Engineer: The surface to cover spans helices and the C-terminal loop of a tail fiber assembly protein from Pseudomonas rustica. The binder is an antibody Fv, numbered sequentially along each chain.

The target is: APSVTPESQFQVRTELRAAALAAIAPLQYAVDLGIAEEAEAALLNEWKKYVVDLSRIDKKPGWPTEVIWPAIPA

The starting design is: VH: EVQLLESGGGLVQPGGSLRLSCAASGFTFDEAYMAWVRQAPGKGLEWVSRIGMLGGNIHYADSVKGRFTISRDNSKNTLYLQMNSLRAEDTAVYYCAGEIRYPILLDGKIGTRLLLHWGQGTLVTVSS VL: DIQMTQSPSSLSASVGDRVTITCRASQSVSSDLAWYQQKPGKAPKLLIYKASTLYTGVPSRFSGSGSGTEFSLTISGLQPDDFATYYCQQSRSYPFTFGQGTKVEIK

Predicted complex (target, then binder):
Amino acid sequence: APSVTPESQFQVRTELRAAALAAIAPLQYAVDLGIAEEAEAALLNEWKKYVVDLSRIDKKPGWPTEVIWPAIPA
Amino acid sequence: EVQLLESGGGLVQPGGSLRLSCAASGFTFDEAYMAWVRQAPGKGLEWVSRIGMLGGNIHYADSVKGRFTISRDNSKNTLYLQMNSLRAEDTAVYYCAGEIRYPILLDGKIGTRLLLHWGQGTLVTVSS
Amino acid sequence: DIQMTQSPSSLSASVGDRVTITCRASQSVSSDLAWYQQKPGKAPKLLIYKASTLYTGVPSRFSGSGSGTEFSLTISGLQPDDFATYYCQQSRSYPFTFGQGTKVEIK
């Protein structure tokens, strides 16, 4: 079974962050161009909070063995 | 450890209103999507509504759209459902639920959305 | 909306039996399918997510399979504790939708 270490959890964060940044880009472009729908702007804000929450994951209770990851915006 | 405690259910006449509350503990509330799921007596589960971590990104089932309002107060770790213009078909046990994503290490995949944490439910009866 | 259809609506079986419950989606949900167990008077409990992954602590006699539009839950070696109603749920798109449920009764 894979062991849970700080290093393995940082790899999870790296992958989650990469997916988040990819989701942010088109939403940010829509907002920047003034063509974002209300729902797109709301989702963008959740993704931005998600990235901030991920950056602090190693400071939360349960690190590194019992991590509860932030919900992925949808 | 995780607890979701619903309250506010009761008996109400058709056309009336109720507000449900769900007190959350044991997890970081403002990092979770929250949802309401209901179950009419003797019937199956029906997803009602969900709300994103910042109080936006709201969706409703067609059956309640325009009558129910989901909201949350992250400073109080509390989820709400304001139910207006209640009908007999709204009679159900209402469950508060937390949407959790499983990390890569548990299932090897990113982004599984599921309703992991459930409260015990609160009964709403709409009857003359 | 994606409609989820379970069959059968109910079944009776003996301890030790193998039972299979099916769930069909009106359009592809890929592998975004969960199974829940609900006992009378209690909230549902997660059994399986992502179509085939057992949630922590769920007995290995439970298994799930399928992808796309057809899924199944199998209980191999039915136990008295398995008397319950089972629901599938898609998590591909909102609104999340449930099957109508399958009641499993122990003879």
């Amino acid at each position: 079974a894979p062991s849970v270490t700080p290093e393995s959890q940082f790899q999870v964060r790296t992958e989650l962050r990469a997916a988040a940044l990819a989701a942010i880009a088109p939403l940010q472009y829509a907002v920047d161009l003034g063509i974002a729908e209300e729902a797109e702007a709301a989702l963008l804000n959740e993704w931005k909070k998600y990235v901030v929450d991920l950056s602090r994951i190693d400071k939360k209770p349960g690190w590194p063995t019992e991590v509860i990851w932030p919900a992925i915006p949808a | 450890e995780v607890q979701l405690l619903e309250s506010g259910g009761g008996l109400v006449q058709p056309g009336g209103s109720l507000r449900l509350s769900c007190a959350a503990s044991g997890f970081t509330f403002d990092e979770a999507y929250m949802a309401w799921v209901r179950q009419a007596p003797g019937k199956g589960l029906e997803w009602v509504s969900r709300i994103g971590m910042l109080g936006g990104n709201i969706h409703y089932a067609d059956s309640v759209k325009g009558r129910f309002t989901i909201s949350r107060d992250n400073s109080k770790n509390t989820l709400y459902l304001q139910m207006n213009s209640l009908r007999a078909e709204d009679t159900a046990v209402y469950y508060c639920a937390g949407e959790i994503r499983y990390p890569i290490l548990l299932d090897g995949k990113i982004g599984t959305r599921l309703l992991l944490h459930w409260g015990q439910g609160t009964l709403v009866t709409v009857s003359s | 909306d994606i409609q989820m259809t379970q069959s059968p609506s109910s079944l009776s079986a003996s301890v030790g039996d193998r039972v299979t419950i099916t769930c069909r989606a009106s359009q592809s949900v890929s592998s975004d399918l969960a199974w829940y167990q609900q006992k009378p008077g209690k909230a549902p409990k997660l059994l399986i997510y992502k179509a085939s992954t057992l949630y922590t602590g769920v007995p290995s006699r439970f298994s799930g399979s399928g992808s796309g539009t057809e899924f199944s839950l199998t209980i191999s070696g039915l136990q008295p504790d398995d008397f319950a109603t089972y629901y599938c749920q898609q998590s591909r798109s909102y609104p999340f939708t449930f099957g109508q449920g399958t009641k499993v009764e122990i003879k």

Analyst: All the structures and binding effects here are computed predictions, not laboratory measurements. Each step is compared with the parent, the best design so far.

Engineer: What does heavy-chain L54V/R113E do?

Analyst: The starting design has no reliable placement, so the old contacts are unknown. Predicted affinity increases greatly, making this the parent. In CDR-H2, V54 rests against target N45, E46 and K49, with a backbone hydrogen bond to E46. E113 in CDR-H3 makes no lasting contact. Valine may suit that helix face, but either swap could be responsible.

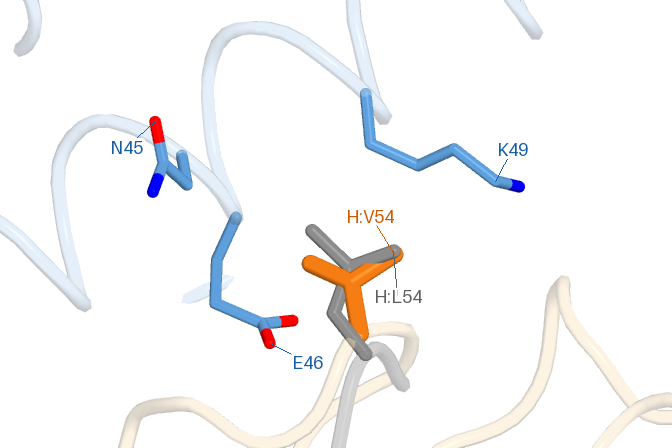
Heavy-chain L54V, with the old side chain gray, the new one orange, and target N45, E46 and K49 blue. In every panel, a dashed line is a polar contact in that particular model; the discussion ignores those that don't recur across predictions.

Engineer: And heavy-chain M53F/Y102N/L115R?

Analyst: M53 lies against target K49 and Y50, its backbone bonded to E46. Heavy-chain Y102 touches target I68, while L115 has no stable partner. The predicted effect is positive, and all three swaps carry forward.

The binder shifts. F53 keeps the backbone bond and meets target E46, K49, I72 and P73, while heavy-chain N102 hydrogen-bonds to the target W69 backbone. Heavy-chain E31, Y33 and R101 also gain contacts on that loop, though salt bridges to target K49 and K60 disappear. A better grip on the loop probably outweighs that loss.

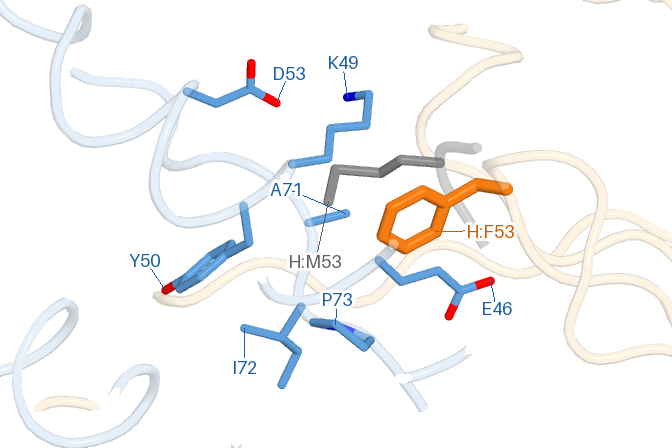
Heavy-chain M53F with target E46, K49, Y50, I72 and P73.

Engineer: How does heavy-chain D30S/N102S fare?

Analyst: D30 in CDR-H1 grazes target K49, and N102 bonds to the target W69 backbone. The variant underperforms in silico, so the parent stays. S30 has no consistent contact, and S102 only brushes the target loop. Serine may be too short to make asparagine's hydrogen bond.

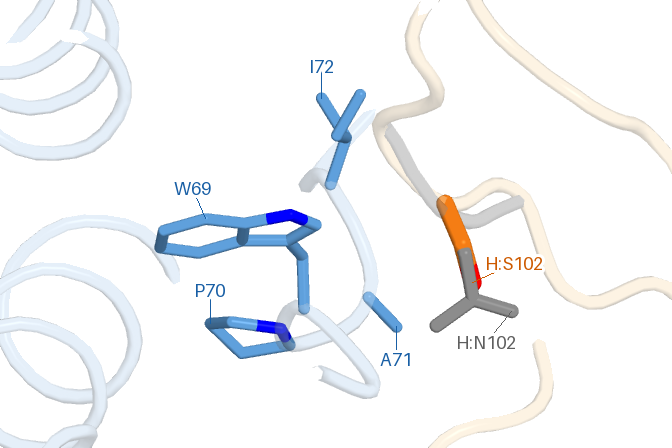
Heavy-chain N102S with target W69 through I72.

Engineer: What about heavy-chain Y33H/N102G?

Analyst: Y33 in CDR-H1 hydrogen-bonds to target E46 and leans on E46, P73 and A74, while N102 holds the target W69 backbone. Predicted affinity decreases sharply, and no dependable complex emerges. The pair plausibly weakens two anchors at once.

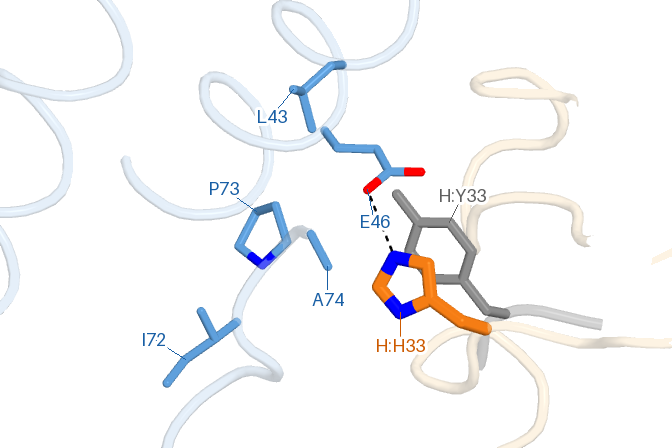
Heavy-chain Y33H with target E46, P73 and A74.

Engineer: What follows from heavy-chain V54P/P103R?

Analyst: V54 covers target N45, E46 and K49, and P103 in CDR-H3 nestles against target L16, W69 and I72. The predicted effect is strongly negative, with no trustworthy pose. Arginine may fit that hydrophobic patch poorly, and proline could distort CDR-H2.

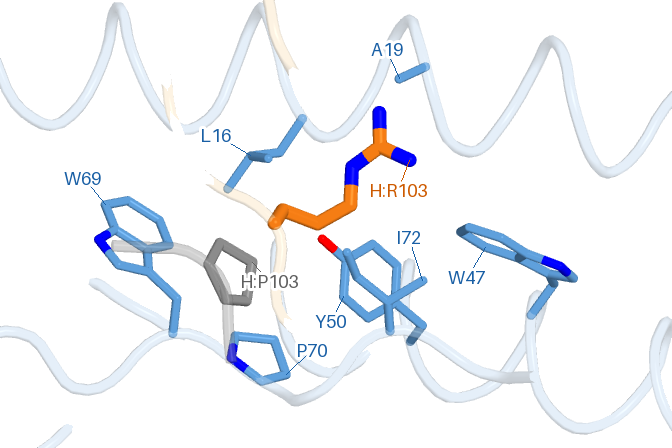
Heavy-chain P103R with target L16, W69 and I72.

Engineer: The next step is heavy-chain G52P/N57Q. What happens?

Analyst: Both sit in CDR-H2, where G52 skims target E46 and N57 skims target A39, A42, L43 and E46. The design underperforms badly in silico and has no settled placement. Such light contacts explain little, though proline may forbid a backbone shape that glycine allows.

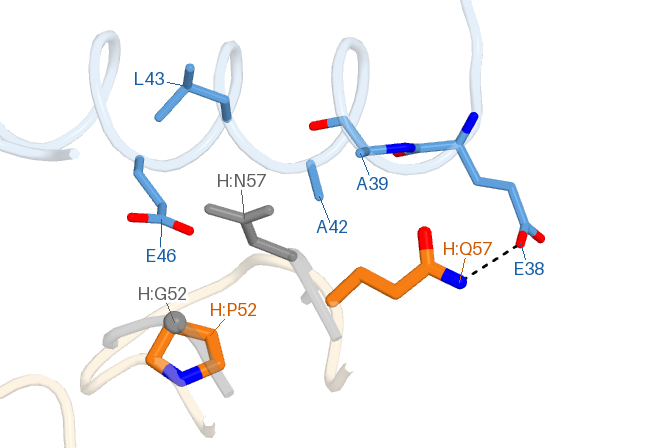
Heavy-chain G52P/N57Q with target A39, A42, L43 and E46.

Engineer: And heavy-chain Y33D/G108W?

Analyst: Y33 bridges target E46, P73 and A74, while G108 in CDR-H3 just reaches target P2. There is a large decrease in predicted affinity, and the pose becomes uncertain. Aspartate would replace a ring with a negative charge beside target E46, and tryptophan might crowd CDR-H3.

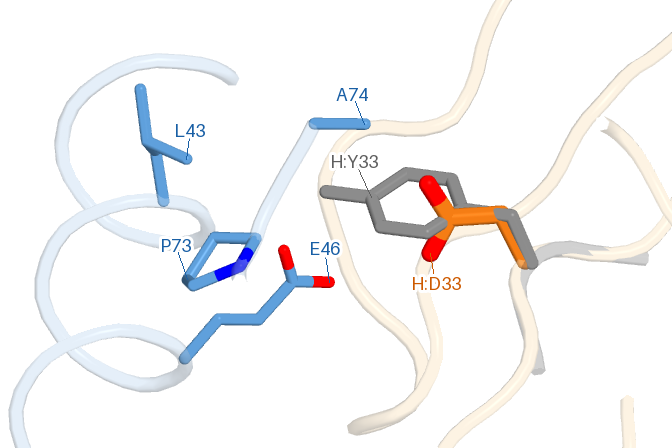
Heavy-chain Y33D overlaid on the parent's pose, with target E46, P73 and A74.

Engineer: What comes of heavy-chain N57A/P103T?

Analyst: N57 lightly touches the helix carrying target E46, and P103 sits on target L16, W69 and I72. This pair falls far short of the parent, underperforming in silico with no clear docking. Threonine may lack the rigidity and nonpolar fit of proline, though the swaps cannot be separated.

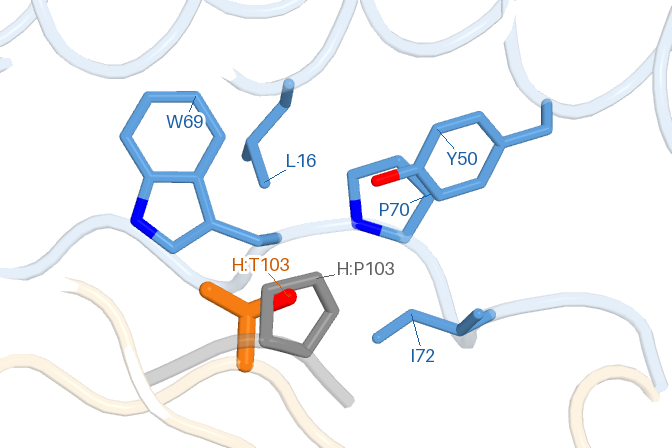
Heavy-chain P103T with target L16, W69 and I72.

Engineer: How about heavy-chain G52K/N102F?

Analyst: G52 lies just within reach of target E46, and N102 bonds to the target W69 backbone. The predicted effect is heavily negative, leaving no credible pose. Phenylalanine's side chain cannot make that bond, and lysine may lack room despite the nearby acid.

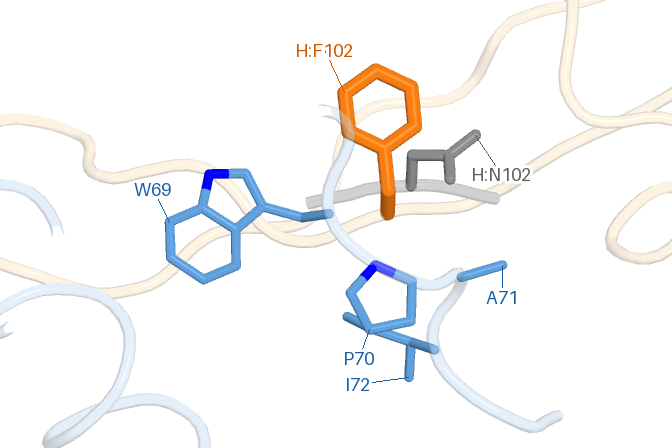
Heavy-chain N102F with target W69 through I72.

Engineer: What does heavy-chain F53Y/N102Q/P103L give?

Analyst: F53 contacts target E46, K49, I72 and P73. Heavy-chain N102 holds target W69, and P103 meets target L16, W69 and I72. Predicted affinity decreases steeply. Q102 preserves the hydrogen bond. Y53 adds one to the target E46 backbone but leaves I72 and P73, and L103 retains only target I72. Lost nonpolar packing probably outweighs the gains, which include contacts elsewhere with target E15 and A74.

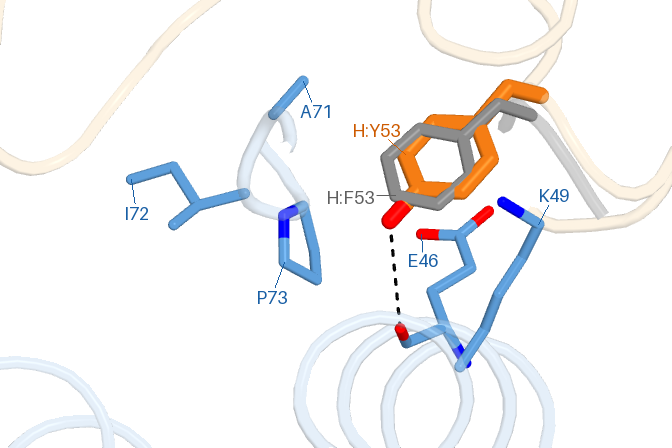
Heavy-chain F53Y with target E46, K49, I72 and P73.

Engineer: And heavy-chain P103D/I110R?

Analyst: These CDR-H3 residues cover adjoining ground, P103 on target L16, W69 and I72, and I110 on target V12, E15 and L16. In silico the variant underperforms by a wide margin and cannot be placed reliably. Burying charges on this mostly hydrophobic surface is likely costly, even with target E15 available to arginine.

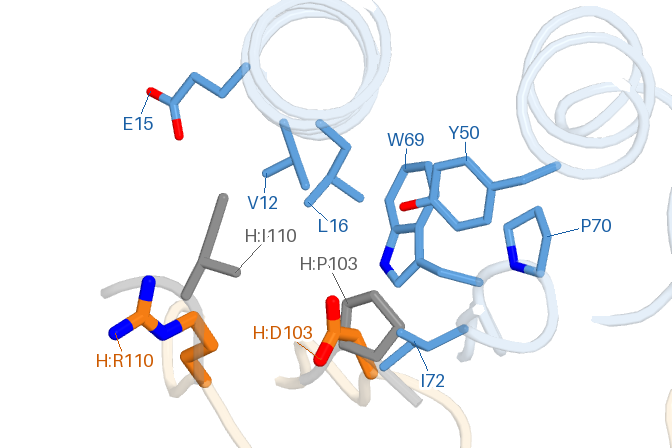
Heavy-chain P103D/I110R with target V12, E15, L16, W69 and I72.

Engineer: Where does heavy-chain F53L/N57D/I110V lead?

Analyst: F53 links the target's E46 helix to its terminal loop, N57 brushes that helix, and I110 covers target V12, E15 and L16. The predicted effect is large and negative, with the pose unresolved. Smaller hydrophobic side chains may leave gaps, and aspartate could repel target E46.

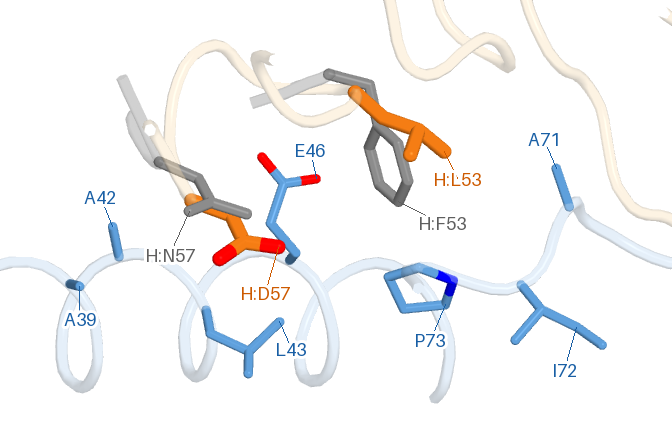
Heavy-chain F53L/N57D with target A42, E46, I72 and P73.

Engineer: What about heavy-chain E31M/R101H?

Analyst: E31 touches target P70 and A71 and bonds to the A71 backbone, though it sits near the like-charged target D53. R101 lies against target I72, paired backbone to backbone. Predicted affinity decreases greatly. M31 keeps only target P70, while H101 preserves the pairing and packs against target A74. Heavy-chain F53 and N102 lose their hydrogen bonds too, so any relief from repulsion seems too small to offset the lost bonds.

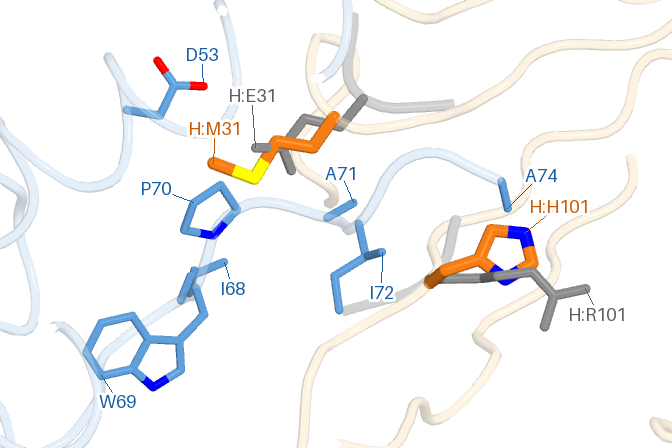
Heavy-chain E31M/R101H with target D53, P70, A71, I72 and A74.

Engineer: How does heavy-chain V54L/G111E fare?

Analyst: V54 rests on target N45, E46 and K49, and G111 in CDR-H3 has no regular contact. The variant outperforms the parent in silico and replaces it. The restored leucine touches the same residues, E111 finds no stable partner, and heavy-chain F53 loses target K49. These contacts do not explain the gain, but valine is evidently not required here.

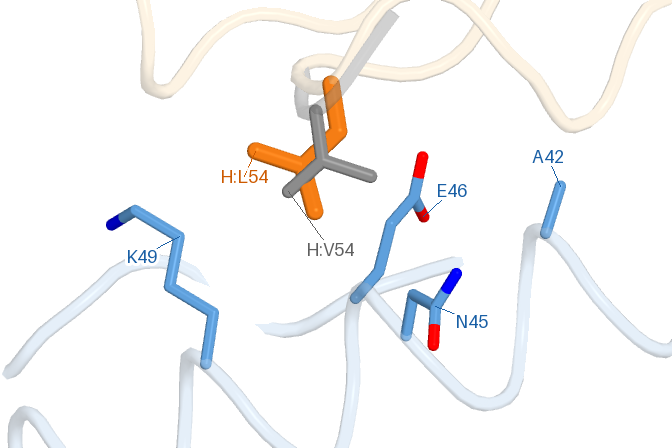
Heavy-chain V54L with target N45, E46 and K49.

Engineer: And heavy-chain Y33H/P103S?

Analyst: Y33 bonds to target E46 and packs against E46, P73 and A74, while P103 meets target L16, W69 and I72. The predicted effect is negative. H33 keeps the hydrogen bond and adds one to the target A74 backbone, but packs only against P73. S103 loses target I72, and heavy-chain E31 loses its bond to target A71. Reduced packing is a plausible cause.

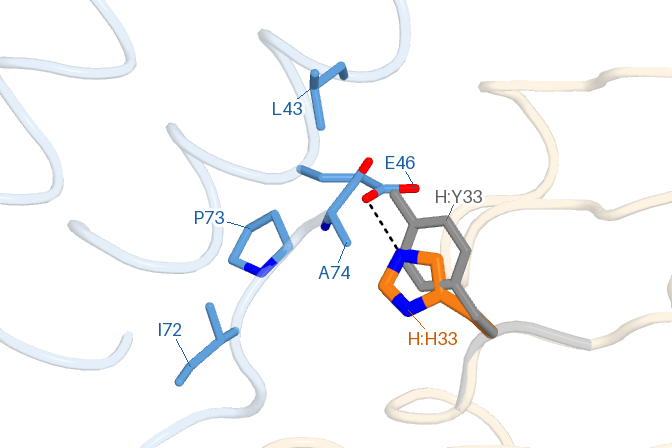
Heavy-chain Y33H with target L43, E46, P73 and A74.

Engineer: Which design is best overall?

Analyst: It is the parent from the V54L/G111E step, differing from the start by heavy-chain M53F/Y102N/G111E/R113E/L115R. It far outperforms the start in silico, with a confidently modelled interface.

Its sequence is: VH: EVQLLESGGGLVQPGGSLRLSCAASGFTFDEAYMAWVRQAPGKGLEWVSRIGFLGGNIHYADSVKGRFTISRDNSKNTLYLQMNSLRAEDTAVYYCAGEIRNPILLDGKIETELRLHWGQGTLVTVSS VL: DIQMTQSPSSLSASVGDRVTITCRASQSVSSDLAWYQQKPGKAPKLLIYKASTLYTGVPSRFSGSGSGTEFSLTISGLQPDDFATYYCQQSRSYPFTFGQGTKVEIK

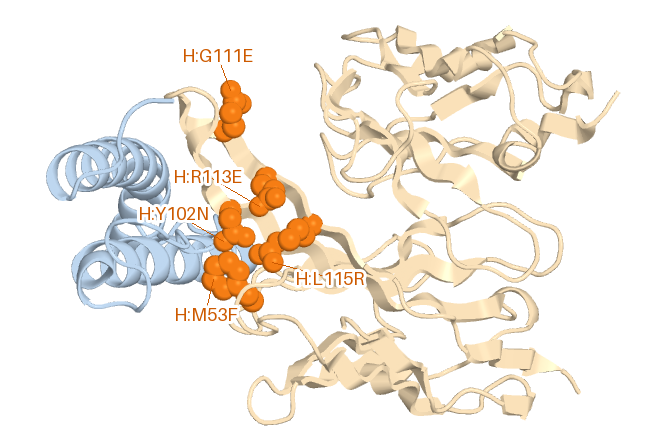
The final complex, with the target pale blue, the binder pale orange and side chains that differ from the start as orange spheres.

Engineer: What does this target want from a binder?

Analyst: The predictions favor nonpolar packing combined with hydrogen bonds to the backbone of the target's terminal loop, with no light-chain residue among the main contacts. Heavy-chain P103, L105 and I110 supply a proline ring and aliphatic side chains for target V12, L16, W69 and I72. Heavy-chain N102 and E31 offer polar side chains to the target backbone at W69 and A71, while the heavy-chain R101 backbone pairs with target I72. Aromatic heavy-chain Y33 and F53 bridge target E46 and P73, and leucine or valine at heavy-chain 54 covers the adjacent helix.

The predictions disfavor charges on the hydrophobic patch, smaller side chains at heavy-chain 33, and replacing heavy-chain G52, N102 or P103. Because every swap comes with others, these preferences remain inferences, but they consistently favor keeping the packing intact over trading it for an extra hydrogen bond.